The target is a histidine kinase from an Oscillospiraceae bacterium, possibly just one domain of it: MQELSLNILDVANNSVKAGAKFVNISLNYDDKNYLKLTVSDDGSGMTKEVLSKLKDPFYTSRTTRKVGLGIPFLTLLAEQTGGYVEIESEVGIGTKIIASFDTNSIDMLPIGNLGSTASTLISGSPDVDFVFHVSRGELEFTLDSAEIKILLDGVPVSTPQVALFIEEYANDNFLQIIESK

The starting binder is a nanobody, numbered sequentially along its chain: QVQLVESGGGPVEAGGSLRLSCAASGRDLRGYVIAWFRQAPGKEREFLSVLGWSGRPGSIADSVKGRFTMSRDPAKITVYLQMNGLKPEDTAVYYCAALEQWPTLSSTDPDKYDDWGQGTQVTVSS

Backbone model:
């Protein structure tokens, strides 16, 4: 993974594979330049047995074949900066992943093309509602795919021209917040 | 903020059935967890059952397992509690409640729920 946005894509795709109809992706930068990434969904959830294996570093490589590589890599990326990952899950209800990153760390990866991640998710899973929220202090921006679908008035979000618009629109607004200090 | 209104309570004979409704309204209901609780006179609120936004059932209390079922009409923002095999000890005020920012390990804890309905009385006679 060369940028965090690709790892966010992998993690959010786990929510889709879990049958989620709603996925929330939130990036909050605090006053010490820590990034709190939250990915939450209403998918099938995980049993306490599966969840405990994901929290055990020894078992993480053995369980990644079933849940993909997104969570192990997210954990590595967060811990490289001195941050952490927490996971909460309940069968039938959903999953919430919280990752903390010290963005001042020399080991912090660039965020990368977050708008491309948003566009790829929205276009690739048109029956899922995605909400992206980016904030720093009083600055915030929300991209809600359900609102985009309403504006499109029946034009599929998978249409290539729509995907390009979503990427550009998202990046124009995300960067104003991510690059603010 | 979610507004919740329960209905469908009333008297019922032991062994009978009743279906409670919880009408939910709000700006954005996605990501909310909706649960049923009950409170008998002089008792603490008791968790019964919880339903995720997608309509998947979550936890259910052992005292009602097999007798009570939650469901939701996806075309309407109404959550149901179907109660079968009712007993006098089921007599209580029944509440629906909503919790934002799920999932949490506390879905059965009434103190974690942000929004509550007014309650509907269920009275089961011998």
């Amino acid at each position: 993974m060369q940028e965090l946005s690709l790892n966010i894509l992998d993690v959010a795709n786990n929510s889709v594979k879990a049958g989620a109809k709603f996925v929330n992706i939130s990036l909050n930068y605090d006053d010490k330049n820590y990034l709190k990434l939250t990915v939450s969904d209403d998918g099938s959830g995980m049993t306490k047995e599966v969840l405990s294996k994901l929290k055990d570093p020894f078992y993480t490589s053995r369980t990644t074949r079933k849940v993909g590589l997104g969570i192990p890599f997210l954990t590595l990326l967060a811990e490289q900066t001195g941050g952490y990952v927490e996971i909460e899950s309940e069968v039938g209800i959903g999953t919430k992943i919280i990752a903390s990153f010290d963005t001042n760390s020399i080991d912090m990866l660039p965020i990368g093309n977050l708008g491309s991640t948003a566009s790829t998710l929205i276009s690739g899973s048109p029956d899922v509602d995605f909400v992206f929220h980016v904030s720093r202090g009083e600055l915030e921006f929300t991209l809600d795919s359900a609102e985009i679908k309403i504006l499109l008035d029946g034009v599929p979000v998978s249409t290539p021209q729509v995907a390009l618009f979503i990427e550009e629109y998202a990046n124009d607004n995300f960067l104003q917040i991510i690059e603010s200090k | 903020q979610v507004q919740l209104v329960e209905s469908g309570g009333g008297p019922v004979e032991a062994g009978g059935s009743l279906r409670l409704s919880c009408a939910a309204s709000g700006r954005d209901l996605r990501g909310y967890v909706i649960a049923w609780f009950r409170q008998a006179p002089g008792k603490e609120r008791e968790f019964l059952s919880v339903l995720g936004w997608s309509g998947r059932p979550g936890s259910i209390a052992d005292s009602v397992k097999g007798r009570f079922t939650m469901s939701r009409d996806p075309a309407k923002i109404t959550v149901y509690l179907q109660m079968n095999g009712l007993k006098p000890e089921d007599t209580a005020v029944y509440y629906c409640a909503a919790l934002e920012q799920w999932p949490t390990l506390s879905s059965t804890d009434p103190d974690k729920y942000d929004d509550w309905g007014q309650g509907t009385q269920v009275t089961v006679s011998s």

All structures and binding effects here are computational predictions, with no experimental measurements behind them.

Does V50I make the nanobody bind the target better? No, it is predicted to bind worse. V50, in the binder's CDR2 loop, rests against target I93, and isoleucine does the same. The extra methyl group finds no new partner, though the contacts don't show why it hurts. The starting design remains the template, the best design so far, on which the next candidate is built.

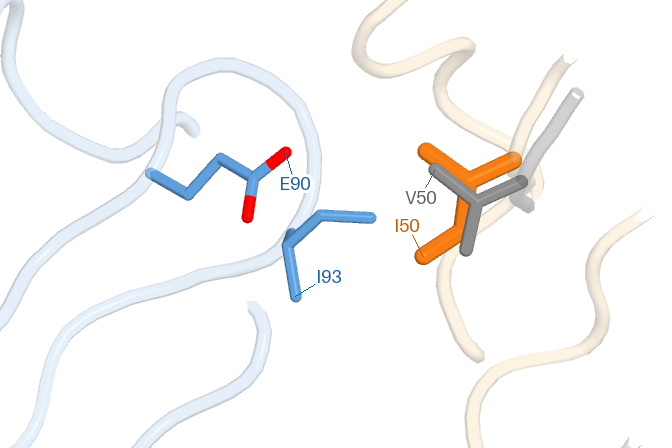
V50I beside target E90 and I93, with the old side chain in gray, the new one in orange and target residues in blue. Dashes in these pictures mark polar contacts in a single prediction; only those that persist from model to model count as bonds in the text.

Is there any binding penalty from G52A? Yes, the model predicts one. G52 in CDR2 grazes target G92 and I93, while alanine grazes only I93. Nearby, binder V50 loses its packing against I93, and binder S54 loses its hydrogen bond to the backbone of target D42. The added methyl may nudge the loop without offering a bond in return.

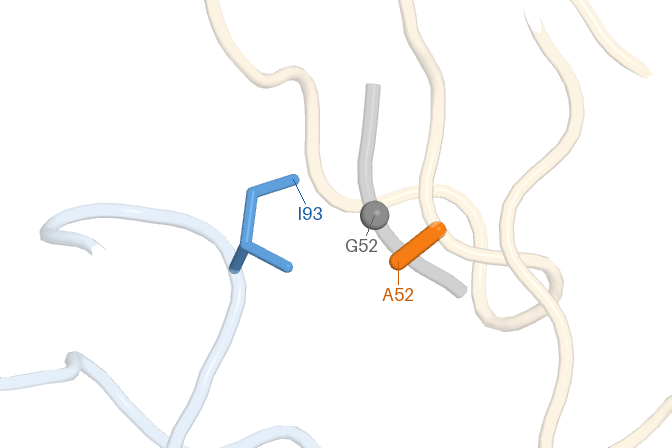
G52A next to target I93.

Is binding increased, decreased or unchanged by R30W+Q101Y+P103S? Sharply decreased, in the prediction. In the template, R30 in CDR1 lies against target F22 and D129 and forms salt bridges with D129 and D144. In CDR3, Q101 skims target K96 and P103 rests on target G94, T95 and K96. The candidate cannot be placed reliably on the target. Losing the salt bridges is a plausible cause, but the three replacements can't be separated here.

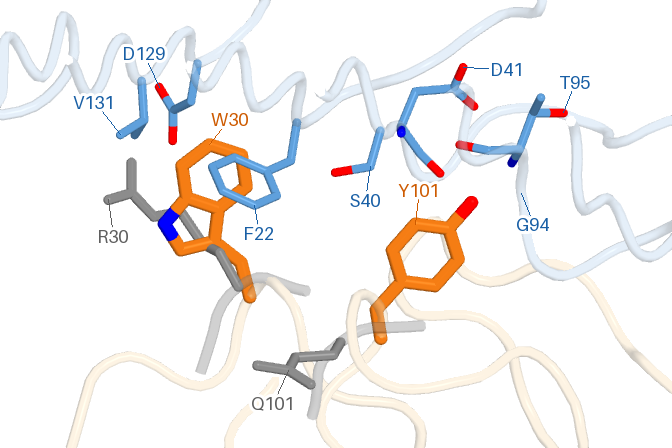
Q101Y and R30W laid onto the template's pose, near target F22, D41, T95 and D129.

Does R30K weaken or strengthen the association with the target? It greatly weakens the predicted association, leaving no trustworthy model of the complex. Lysine keeps the positive charge, so charge alone seems insufficient. Arginine's flat guanidinium group donates hydrogen bonds in several directions, which probably lets it engage target D129 and D144 together while the side chain leans on F22.

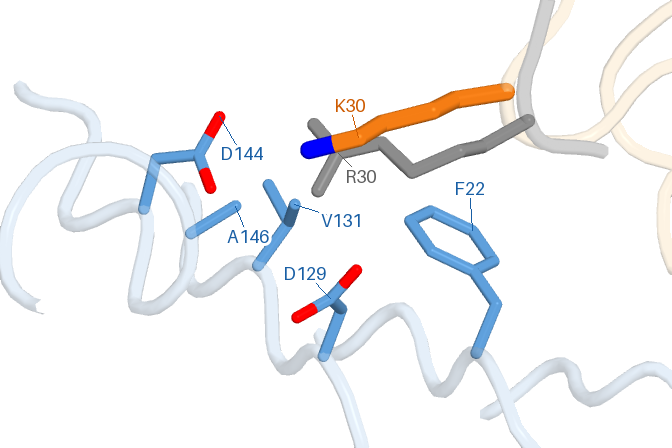
R30K among target F22, D129 and D144.

Does R30S improve binding? No, computed binding is far worse, and the nanobody has no well-defined position on the target. Serine is short and neutral, so it cannot form the salt bridges to target D129 and D144 and is unlikely to cover F22 as arginine does.

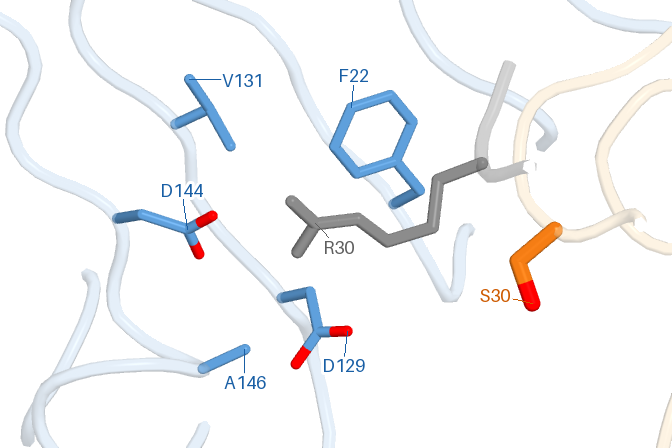
R30S overlaid on the template's pose, with target F22, D129 and D144.

Does W53Y+G58V+P103Y carry a binding penalty? Yes, a large predicted one. In the template's CDR2, W53 sits against target D42 and G58 lightly meets target V91 and I93, while P103 in CDR3 covers target G94 through K96. The candidate shrinks one side chain and enlarges two, and no dependable complex emerges. Crowding is possible, but no single replacement can be blamed.

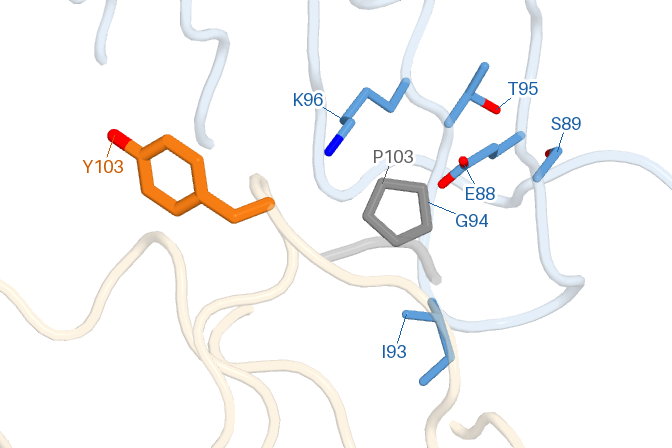
P103Y laid onto the template's pose, beside target G94, T95 and K96.

Does G52E+G58E leave binding higher, lower or unchanged? Much lower, by the computation, with no reliable bound structure. Both binder glycines lie at the edge of the target's V91 to I93 stretch. Glutamates bring bulk and negative charge toward a surface that already carries D41, D42 and E90, so clashes and repulsion could both contribute.

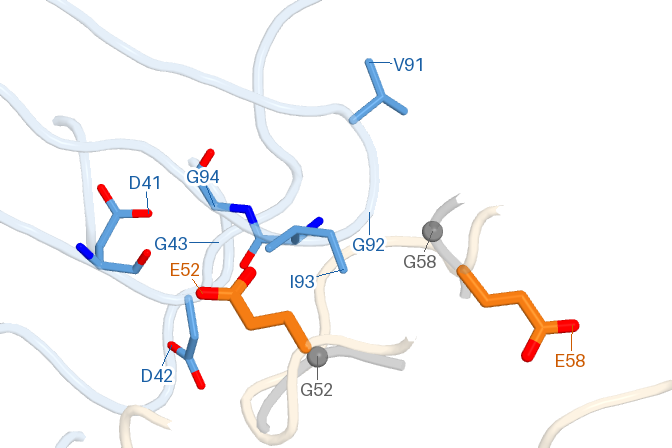
G52E and G58E on the template's pose, near target D41, D42, V91 and I93.

Does P103S weaken or strengthen the association? It strengthens it in the model. Proline's packing on target G94, T95 and K96 gives way to a hydrogen bond from the serine's backbone to K96. Binder W102 gains a backbone hydrogen bond to K96 too, and binder L105 now leans on target T95. Unlike proline, serine has a backbone NH and room to flex, which may help CDR3 settle along this target strand. This candidate becomes the template.

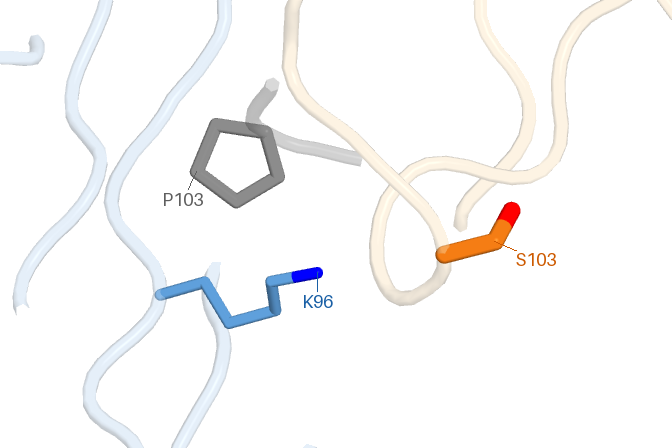
P103S beside target K96, with the old binder laid onto the new pose.

Does S103Q+T104E+S107Y make for tighter binding? No, predicted binding drops. Within CDR3, Q103 keeps the backbone bond to target K96, and E104 only brushes K96, losing threonine's faint contact with target E88. Y107 trades serine's hydrogen bond to target E90 for packing on E90 and I93. Binder W102 and L105 pick up some packing, though L105 leaves target S89. The lost bond or a new acid near E88 may account for the drop.

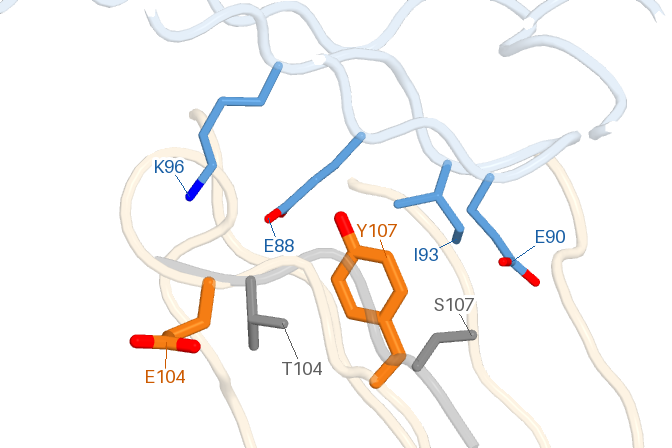
S107Y and T104E with target E88, E90, I93 and K96.

Any binding penalty from G31A? None is predicted, and no bonus either. Glycine and alanine at this CDR1 position both make only glancing contact with target F22. Binder W102 gains packing on target N24 without evident benefit, and the template keeps its glycine.

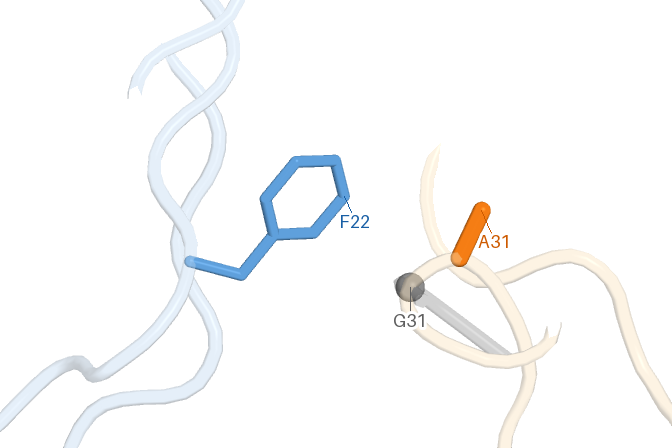
G31A next to target F22.

Is binding increased, decreased or unchanged with G58F+L105T? The model has it greatly decreased. Binder G58 lies close to target V91, G92 and I93, where a phenyl ring may not fit. Binder L105 hydrogen bonds through its backbone to target E88 and nestles against E88, S89 and T95. The candidate's placement is too uncertain to show what either new residue does.

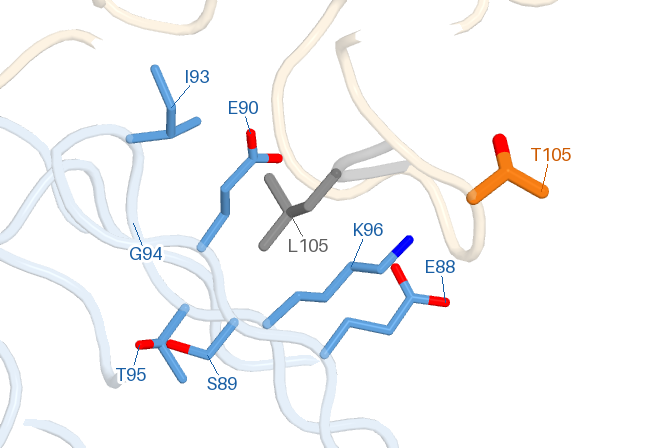
L105T overlaid on the template's pose, near target E88, S89 and T95.

Does R30N loosen or tighten the nanobody's hold? It loosens the predicted hold severely, and no convincing complex forms. Asparagine can hydrogen bond, but it lacks the reach and charge that arginine brings to target D129 and D144. As with lysine and serine, supplying part of arginine's chemistry appears to fall short.

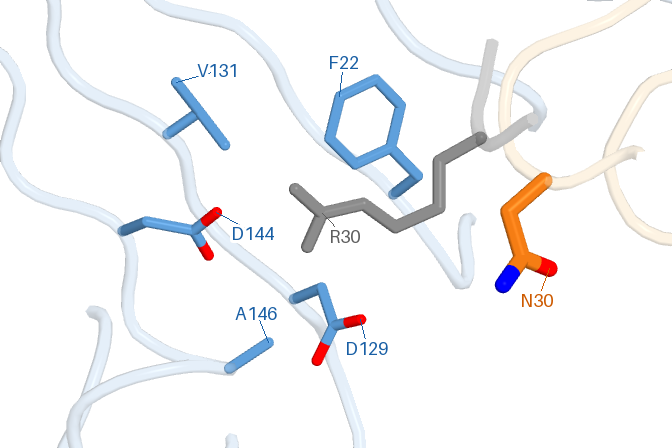
R30N on the template's pose, with target F22, D129 and D144.

Does R30L+L105F help the nanobody bind? No, it is expected to bind far worse, and its docking is unresolved. Leucine cannot replace the salt bridges of binder R30, and phenylalanine adds bulk where binder L105 meets target E88, S89 and T95. Given the single replacements at position 30, losing arginine could explain the whole effect, so this says little about F105.

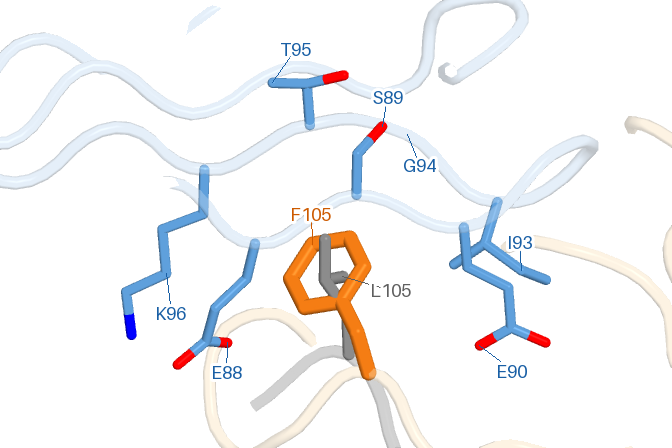
L105F beside target E88, S89 and T95.

Is there a binding cost to L51Y+S106F? Yes, a cost is predicted. Position 51 in CDR2 hardly reaches target I93 before or after. S106 in CDR3 has no steady partner, whereas F106 presses on target E90. Binder S54 and L105 gain packing, but binder S107 loses its hydrogen bond to E90, and binder Q101 its packing on target D42 and I93. The new contacts seem to displace more useful ones.

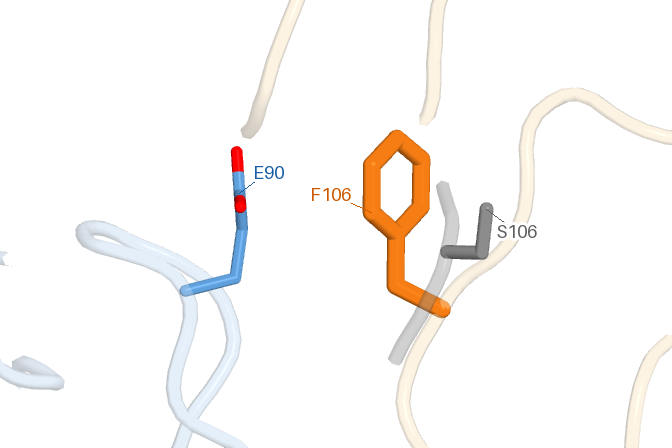
S106F next to target E90.

Does binding rise, fall or hold steady with G58L? It falls steeply in the prediction, leaving no credible bound arrangement. This candidate isolates binder position 58, where glycine only skirts target V91, G92 and I93. There may be no room for a side chain, or the loop may need a backbone shape that favors glycine. Either reading fits the earlier candidates carrying valine, glutamate or phenylalanine here.

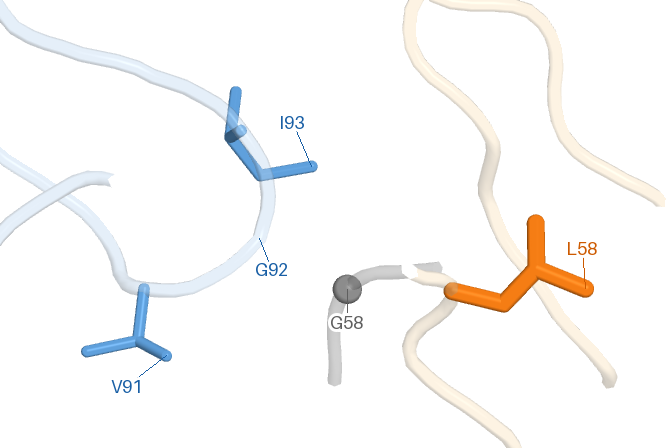
G58L beside target V91, G92 and I93.

Does G52N+Q101L+W102R weaken or strengthen the association? It is predicted to strengthen it. Where glycine made little contact, N52 rests on target D42 and hydrogen bonds to the backbones of D42 and I93. L101 stays against D42 but gives up glutamine's packing on I93 and its bonds to the backbones of target D41 and I93. R102 makes only light contacts, losing tryptophan's packing on target F22 and backbone bond to target K96.

Elsewhere, binder L105 gains packing on target K96 and binder S59 loses its bond to target E90. The new bonds from N52, which alanine could not offer, are a tempting explanation, but no candidate tests that replacement alone. All three enter the template.

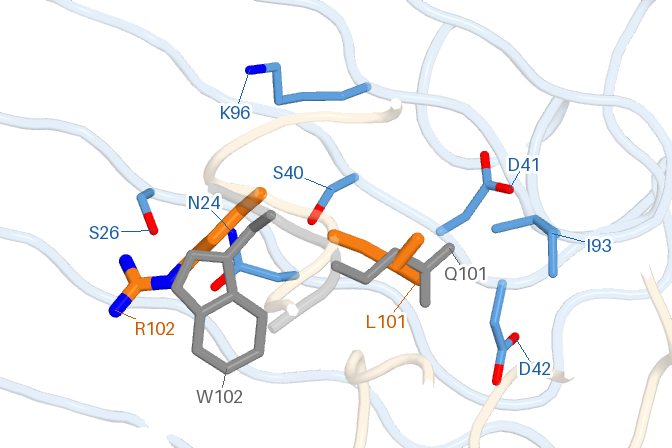
Q101L and W102R among target N24, S40, D42, I93 and K96.

Does L105T+S107I make the nanobody bind better? Yes, predicted binding goes up. T105 keeps leucine's backbone bond to target E88 and its packing on E88, S89 and T95, and exchanges contact with K96 for a hydrogen bond to the S89 backbone. I107 lies against target E90 in place of serine's hydrogen bonds. Binder T104 also gains a bond to E88, and binder L101 reaches target I93.

Threonine's hydroxyl seems suited to this strand, although the two replacements share the credit and both join the template. The earlier result for G58F+L105T now looks more likely to stem from G58F.

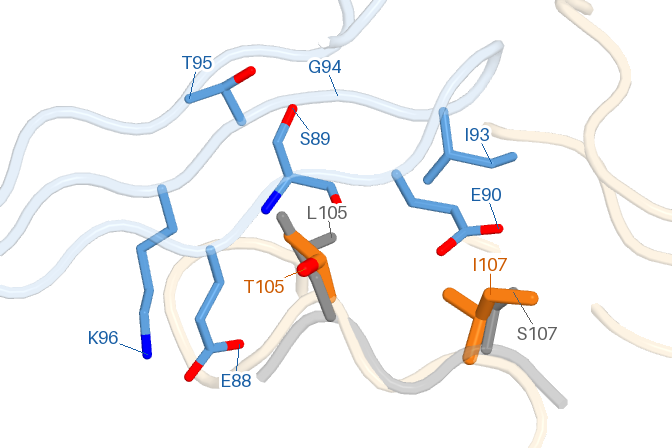
L105T and S107I along target E88, S89, E90 and T95.

Any binding penalty from L101F+S106A+I107T? Yes, the model finds one. F101 leaves target D42 and lies on I93, G94 and T95. A106 loses serine's slight contact with target E88, while T107 keeps packing on target E90 and adds a hydrogen bond. Binder S59 and R102 gain bonds too, but binder T104 and T105 lose theirs to target E88 and S89, respectively, and binder R30 no longer packs against target D129. Those losses may outweigh the gains, and the template stays as it is.

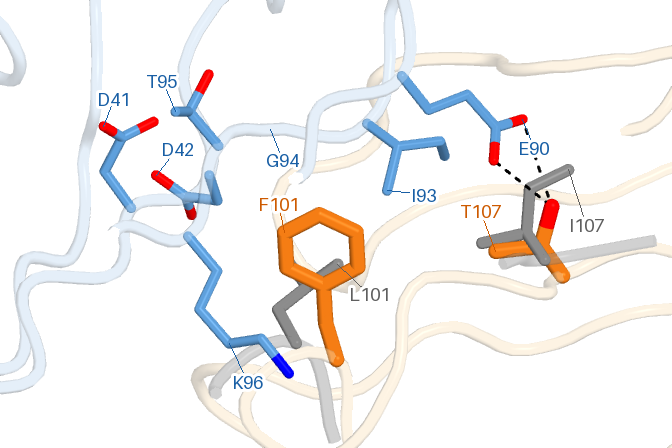
L101F and I107T with target D42, E90, I93, G94 and T95.

The best design overall carries G52N+Q101L+W102R+P103S+L105T+S107I and is predicted to bind far better than the start, with a confidently modelled interface: QVQLVESGGGPVEAGGSLRLSCAASGRDLRGYVIAWFRQAPGKEREFLSVLNWSGRPGSIADSVKGRFTMSRDPAKITVYLQMNGLKPEDTAVYYCAALELRSTTSITDPDKYDDWGQGTQVTVSS

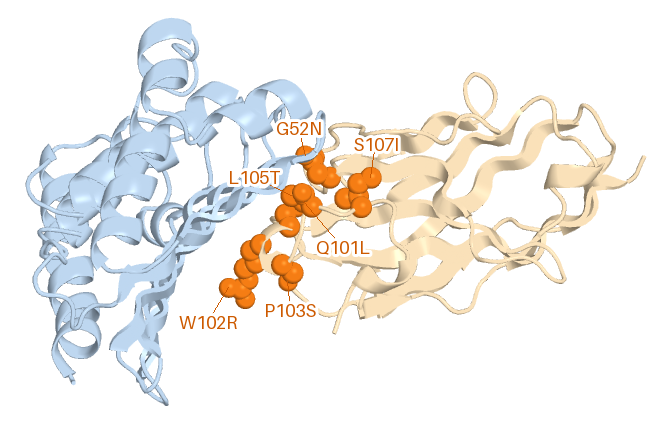
The final complex, with the target in pale blue, the binder in pale orange and side chains that differ from the start as orange spheres.

So what does this target want from a binder? The predictions favor arginine at binder position 30, lying on target F22 and bridging D129 and D144. In CDR2 they favor glycine at 58 and valine over isoleucine at 50, against target I93. Polar side chains hold the neighboring target loops: binder N52 bonds to the backbones of target D42 and I93, binder S54 to D42, and binder R56 to the backbones of target G19 and D42. Positions 54 and 56 are never varied, so their preferences remain open.

In CDR3, the predictions favor serine over proline at 103, with its backbone bonded to target K96. They also favor leucine at 101 against target D42 and I93, threonines at 104 and 105 bonding to target E88 and S89, and isoleucine at 107 against target E90, though that evidence comes from combined replacements. The clearest things to avoid are replacing binder R30, even with lysine, and putting a bulky side chain at 58. New aromatic rings in CDR3 also deserve caution: none is tested alone, but every candidate that adds one is predicted to bind worse.